# Designing a minibinder for a PASTA domain-containing protein

The target is a PASTA domain-containing protein from Mycobacteriaceae.

Target sequence: MRKHMVAAVATTSAFLAAMTGLAGPAAAADDEWVMPDVRGEVLDAAVSDVQSVVGDVELDLRFVPRDYNQQVYNLTNWAVCATSPRPEGEISQETKRVIFSLRRLNEEC

Starting binder sequence: SEESSDEFIRVMGKIFRRHLEQKGLEEEEEMRALLEEFMEYFEPEALEKAREVLEKTIEKYKEKVKRKRENQ

The two are predicted to dock like this:
């Protein structure tokens, strides 16, 4: 005879608690990650500039040197040719990926 | 004035061409393996265009290799 009291209380509370957790991060407009224009910068500075946009978030940074037999060892020896995302584009909060195509300081892109 | 990824695709195409030439790849399987490695750098929205650019790059590179062999 009292099944409506027990079922109503438990079910309603569980549903609202779960949905409240998803609604918490609604401040999306202030969370947009805009890719700065770092083309032509030394890679060390470029990485620092991009990282500062996202704070403490661990980015997936990928480096593509101009020549196949090159290693990106010292970030101060490289400059940025192009980026993905493009300047003023959005860094994906899903992938967190930023890719830099690179030249040595004495090269052209 | 281009789509958002067009500059990156063009620069990556130049790098891809350069890697083909510097490694001296002669087998299509090797060229295709390098293409698939480069495809990992592109966002989903750019995949079709990027593949077109890289495939065209392979075709131009194969023509260059063919001419070199004919001039030996």

Every structure and outcome here comes from a computer prediction, not from a laboratory measurement.

## The central helices and the loop after helix 2

The first mutant makes two swaps in the binder, Ile15 to Leu in helix 1 and Tyr41 to Phe in helix 2, and it scores far below the starting design. Leu15 still lies against target Val64 and Arg66. Phe41 keeps target Val64 and Ile99 but loses Arg62. The missing hydroxyl may matter, as may the different branching of leucine; the pair cannot separate them. The starting design remains the parent sequence, the best so far and the base for the next mutant.

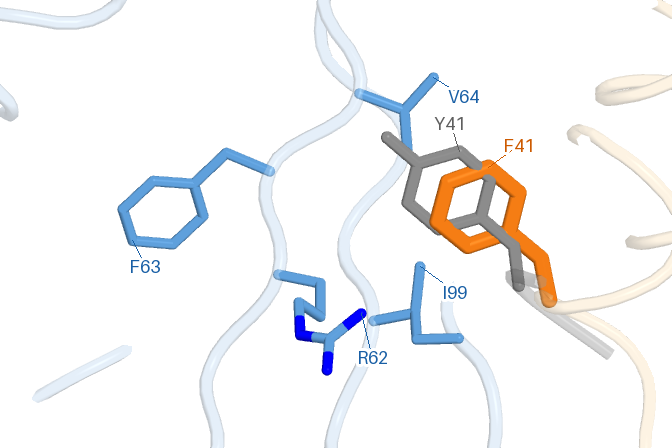
Tyr41 to Phe, with the old side chain in gray, the new one in orange, and target Arg62, Phe63, Val64 and Ile99 in blue. These views use one predicted model apiece and draw its polar contacts as dashes; some don't hold up in repeat predictions, and the text doesn't count them.

Swapping binder Arg18 to Phe in helix 1 is computed to be strongly unfavorable. Arg18 forms a salt bridge with target Asp67 and hydrogen bonds to the backbone of target Arg66, despite that residue's nearby positive charge. A phenyl ring can make neither interaction, which may be why the mutant cannot be placed reliably on the target.

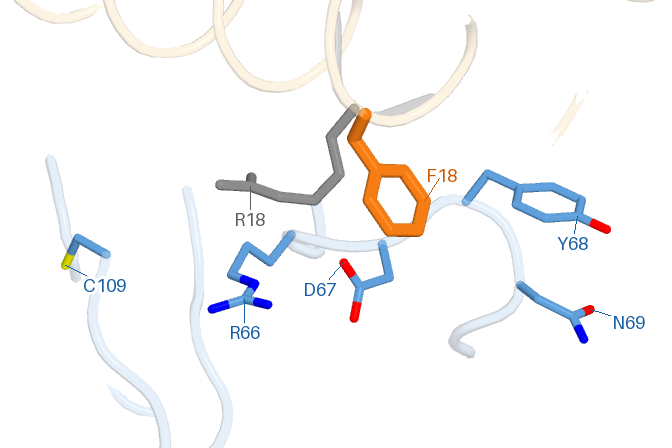
Arg18 to Phe, overlaid on the parent's pose beside target Arg66, Asp67 and Tyr68.

Binder Glu43 to Thr, in the loop after helix 2, ranks far lower. Glu43 only grazes target Ser84, Thr95 and Arg97, and the mutant's binding position is uncertain. Such faint contacts do not explain so large a drop.

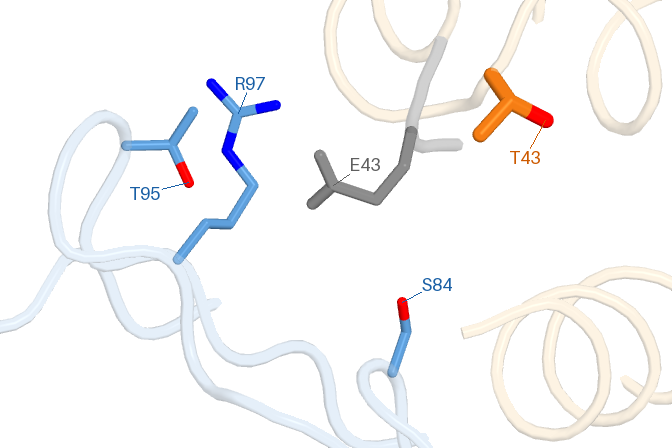
Glu43 to Thr, overlaid on the parent's pose near target Ser84, Thr95 and Arg97.

With binder Tyr41 to Val, predicted affinity is much lower. The tyrosine rests on target Arg62, Val64 and Ile99, all in strands, whereas the mutant yields no dependable model of the complex. Valine is hydrophobic but probably too short to cover this surface, and its beta branch is less suited to a helix.

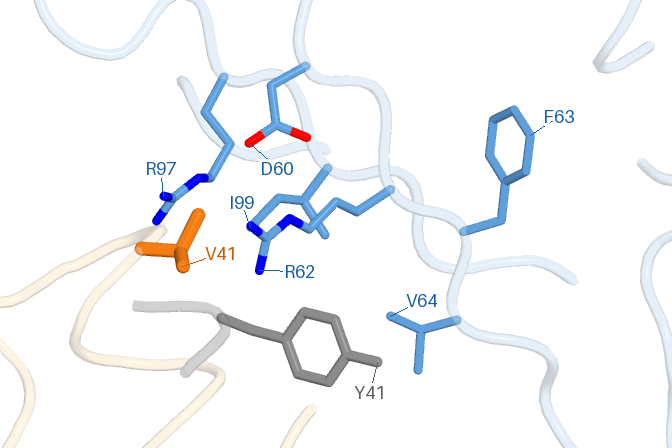
Tyr41 to Val, superimposed on the parent's pose with target Arg62, Val64, Arg97 and Ile99.

Two swaps in binder helix 1, Met12 to Arg and Gln22 to Ile, together score far below the parent sequence. Met12 contacts target Val64, while Gln22 hydrogen bonds to target Asp67 and the backbone of Tyr68. The new contacts cannot be read with confidence. A charge beside a hydrophobic valine could be costly, and so could losing the glutamine amide.

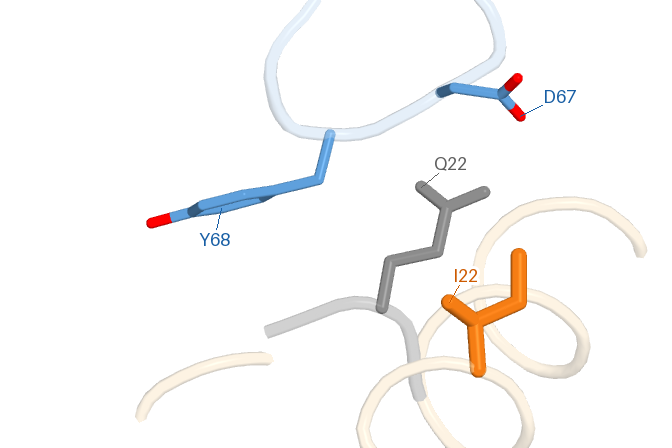
Gln22 to Ile beside target Asp67 and Tyr68.

Changing binder Tyr41 to Lys is expected to reduce affinity sharply. No clear docking arrangement emerges to replace the ring's contacts with target Arg62, Val64 and Ile99. Lysine has length but no flat face, and it would bring a positive charge toward target Arg62, so reach alone seems insufficient.

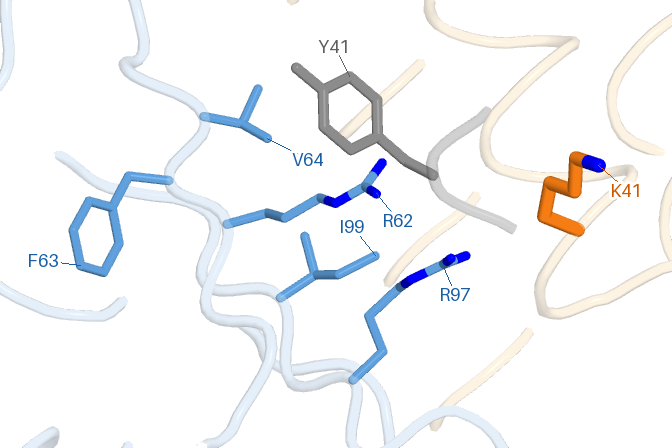
Tyr41 to Lys, overlaid on the parent's pose among target Arg62, Val64, Arg97 and Ile99.

## Around target Val64, Tyr68 and Ala82

The next mutant pairs binder His19 to Ala in helix 1 with Phe38 to Trp in helix 2, and it ranks higher. His19 touches target Asp67 and Tyr68 and hydrogen bonds to the Tyr68 backbone; Ala19 keeps only the packing against Tyr68. Binder Arg18 also stops packing against target Asp67. Phe38 has no consistent target contact, but the larger Trp38 just reaches target Val64 and Tyr68.

Trimming one side chain while enlarging another may help the helices fit this patch, though neither swap can be credited alone. Both are carried forward in the new parent sequence.

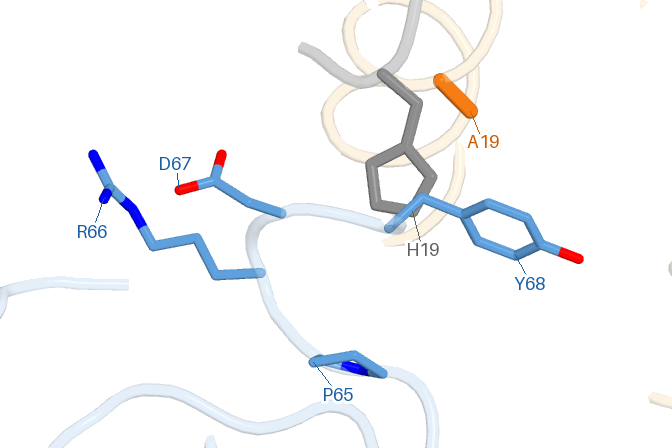
His19 to Ala alongside target Pro65, Arg66, Asp67 and Tyr68.

On this background, binder Val11 to Leu in helix 1 is computed to be highly unfavorable. Val11 sits on target Ala82, whereas Leu11 reaches target Cys81 and Cys109 instead. Binder Phe8 gains target Phe100 and Ser101, and binder Leu34 gains target Tyr68, but binder Met12 and Ile15 both lose target Val64. The longer side chain appears to lever helix 1 away from that valine, a loss the added contacts do not repay.

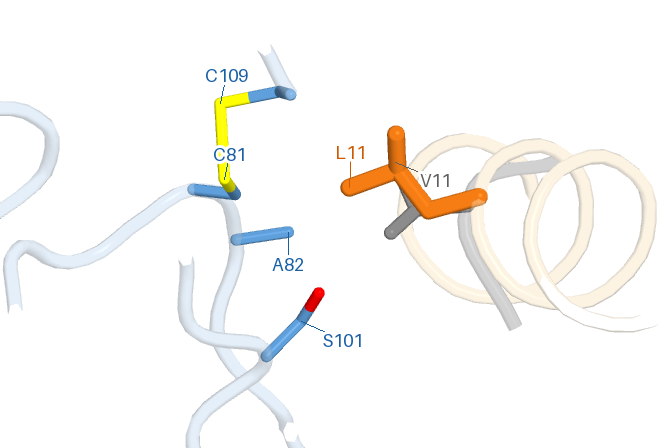
Val11 to Leu among target Cys81, Ala82, Ser101 and Cys109.

Combining binder Ile15 to Ser with Arg18 to Phe lowers predicted affinity. Ile15 packs against target Val64 and Arg66, but the small serine only skims that region. Phe18 leans on target Asp67, giving up arginine's salt bridge to it and the contact with target Arg66. Lost hydrophobic packing and lost charge pairing could both contribute.

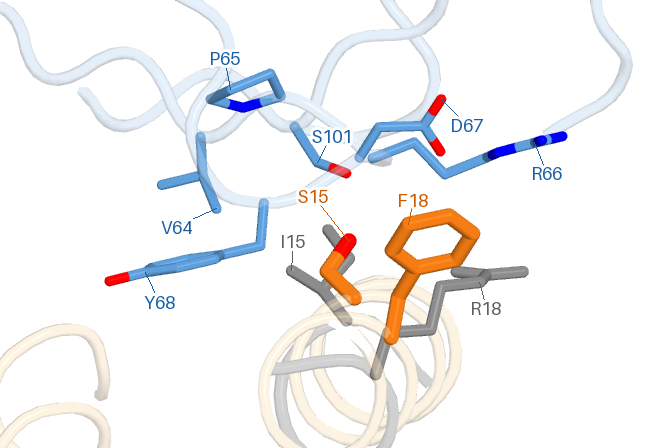
Ile15 to Ser and Arg18 to Phe, with target Val64 through Tyr68 and Ser101.

Binder Val11 to Leu together with Ile15 to Ser scores below the parent sequence. Leu11 again leaves target Ala82 for Cys81 and Cys109, and Ser15 trades isoleucine's packing for hydrogen bonds to the backbone of target Pro65 and Arg66. Binder Phe8 adds a contact with target Ser101, and binder Lys23 a hydrogen bond to target Tyr68. The drop is smaller than with Leu11 alone, suggesting that serine, one helical turn away, partly accommodates the leucine. Effects of neighboring swaps need not add up.

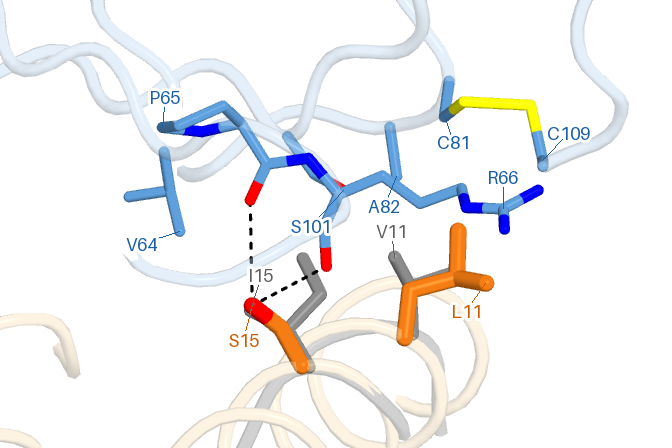
Val11 to Leu and Ile15 to Ser, with target Val64, Pro65, Arg66, Cys81, Ala82 and Cys109.

## The strand surface around target Ile99

Swapping binder Phe8 to Val in helix 1 is expected to reduce affinity greatly. The phenyl ring spreads over target Ala82, Thr83, Ser84 and Ile99, and without it the prediction finds no convincing placement for the binder. Valine probably cannot span this broad patch.

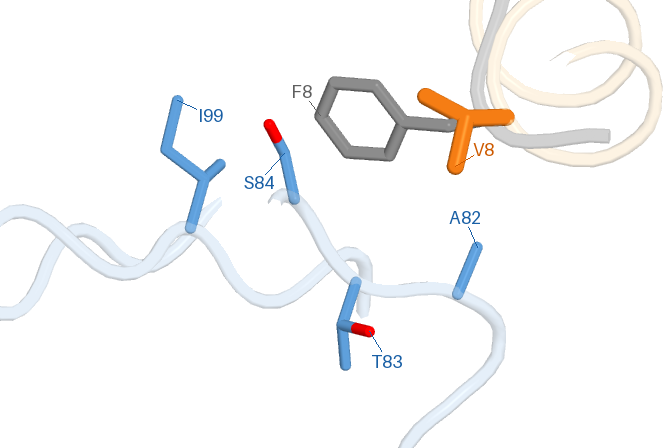
Phe8 to Val facing target Ala82, Thr83, Ser84 and Ile99.

The binder mutant Tyr41 to Ala ranks lower than the parent sequence. Here Tyr41 covers target Arg62, Val64 and Ile99, and its backbone hydrogen bonds to target Ser84. Ala41 makes only glancing contact with target Arg62, Arg97 and Ile99, and the salt bridge from binder Arg18 to target Asp67 also disappears. Alanine costs less than valine or lysine does, perhaps because it adds no branch or charge, although those swaps have a different parent. All three point to a preference for the large ring.

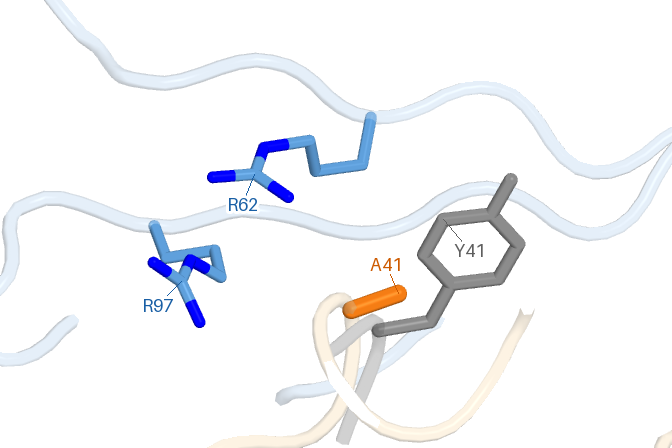
Tyr41 to Ala near target Arg62 and Arg97, with the parent binder laid onto the mutant's pose.

For binder Phe8 to His, predicted affinity is far lower. His8 retains target Thr83, Ser84 and Ile99 but loses Ala82. New hydrogen bonds, from the backbone of binder Glu40 to target Arg62 and from binder Glu43 to target Thr95, do not compensate. Histidine is aromatic but smaller and more polar, so taken with valine it suggests that position 8 needs both size and hydrophobicity.

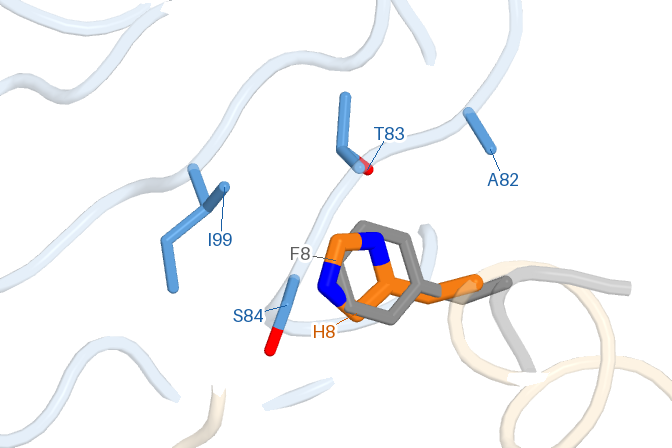
Phe8 to His facing target Ala82, Thr83, Ser84 and Ile99.

## Helix 1 and the target's arginine-bearing loops

Binder Ser4 to Asp, near the start of helix 1, is paired with Ile15 to Ser, and the mutant scores far below the parent sequence. Ser4 simply rests against target Arg86. Asp4 forms a salt bridge and a backbone-to-backbone hydrogen bond with that arginine and touches target Pro85. Ser15 hydrogen bonds to the backbone of target Arg66 but gives up isoleucine's packing.

The whole binder shifts. Its Ser5 and Phe8 gain contacts, while its Arg18 loses the salt bridge to target Asp67 and its Lys23 leaves target Tyr68. Gains at one end of the helix seem to come at the expense of the other.

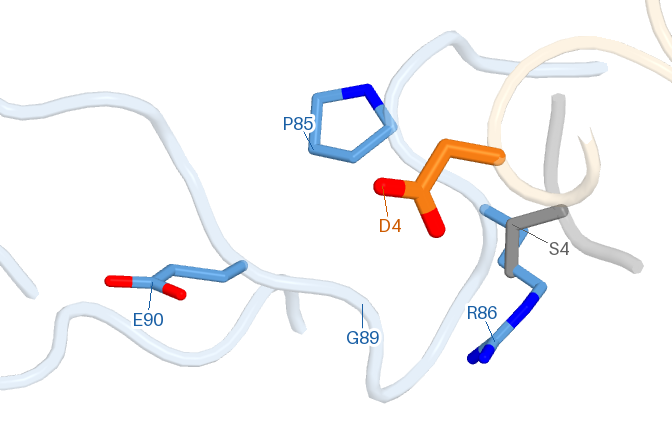
Ser4 to Asp near target Pro85 and Arg86, with the parent binder laid onto the mutant's pose.

Putting binder Val11 to Leu and Arg18 to Phe together is computed to be very unfavorable. The parent's residues engage target Ala82, Arg66 and Asp67, but the modelled mutant complex is too uncertain to interpret. Each swap also ranks far lower on its own, and nothing suggests that one offsets the other.

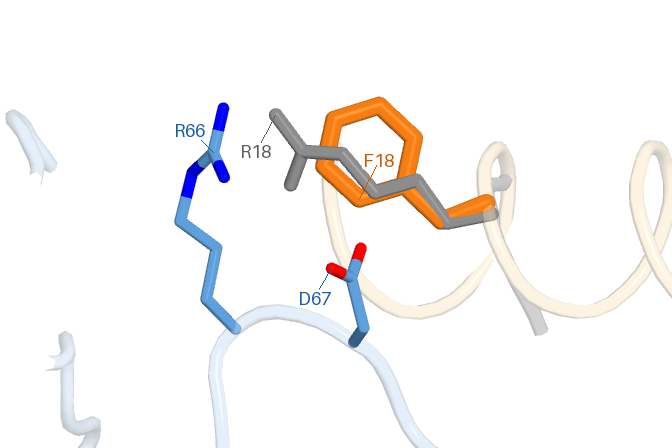
Arg18 to Phe, superimposed on the parent's pose next to target Arg66 and Asp67.

Binder Glu7 to Phe, in helix 1, ranks much lower. Both side chains touch target Ala82, but only glutamate forms a salt bridge with target Arg39. Since the packing survives, the lost charge pair is the likeliest cause.

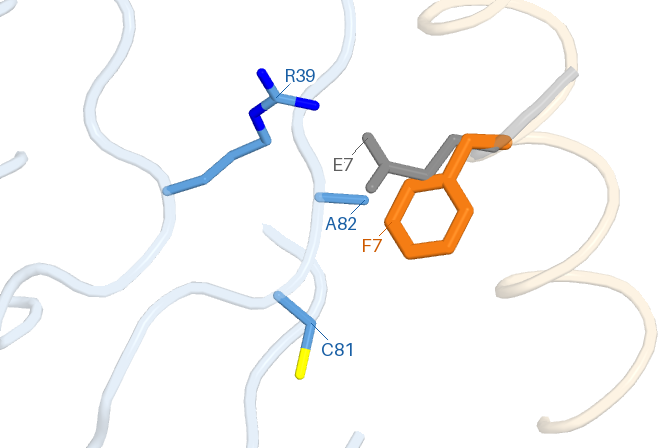
Glu7 to Phe beside target Arg39, Cys81 and Ala82.

Made alone, binder Ser4 to Asp is expected to enhance affinity. In place of serine's contact with target Arg86, Asp4 forms a salt bridge with target Arg39 and lies against Pro87. It joins binder Glu7 at that arginine, and the added charge pairing plausibly explains the gain; aspartate also tends to stabilize the start of a helix. The earlier drop with Asp4 therefore seems to stem from Ser15 or from the combination. This swap is kept.

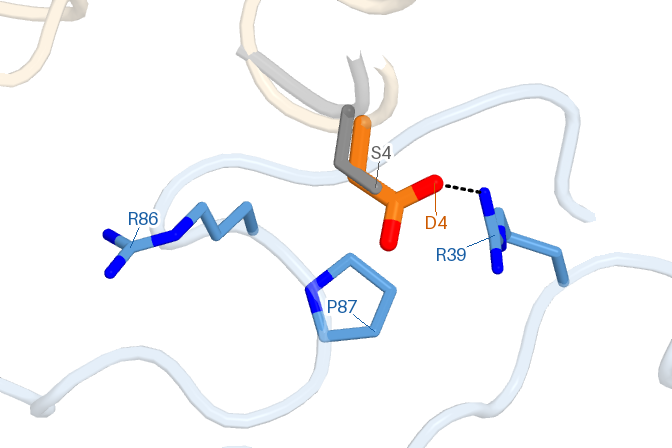
Ser4 to Asp among target Arg39, Arg86 and Pro87.

## The whole interface

The best design carries Ser4 to Asp, His19 to Ala and Phe38 to Trp. It ranks far above the starting design, and its interface is predicted with confidence.

Final binder sequence: SEEDSDEFIRVMGKIFRRALEQKGLEEEEEMRALLEEWMEYFEPEALEKAREVLEKTIEKYKEKVKRKRENQ

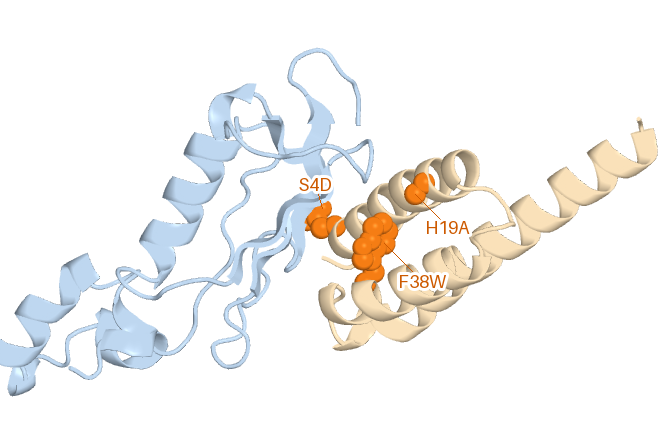
The final complex, with the target in pale blue, the binder in pale orange and the side chains that differ from the start as orange spheres.

The predictions favor a binder that covers the target's strands with large rings: Phe8 over target Ala82 through Ser84 and Ile99, and Tyr41 over target Arg62, Val64 and Ile99. Beside them, they favor closely fitted hydrophobic side chains, with compact binder Val11 on target Ala82 and binder Met12 and Ile15 on target Val64. Small Ala19 and bulky Trp38 are favored as a pair in the binder, and in the final model Trp38 packs against target Val64 and Tyr68.

Around this center, the favored design meets the target's arginines with acidic side chains. Binder Asp4 and Glu7 pair with target Arg39, binder Glu43 and Glu45 with target Arg86, and binder Glu40 with target Arg97, though positions 40 and 45 are untested. Binder position 18 favors arginine over phenylalanine, and in the final model it hydrogen bonds to the backbone of target Arg66.

The predictions argue against shrinking the rings at binder positions 8 and 41 or swapping in more polar side chains there, lengthening Val11, and replacing Glu7, Arg18 or Glu43 with the uncharged residues tried. Every mutant that changes binder Ile15 also ranks lower, though always with a second swap. Extra contacts are not favored when they displace the central packing.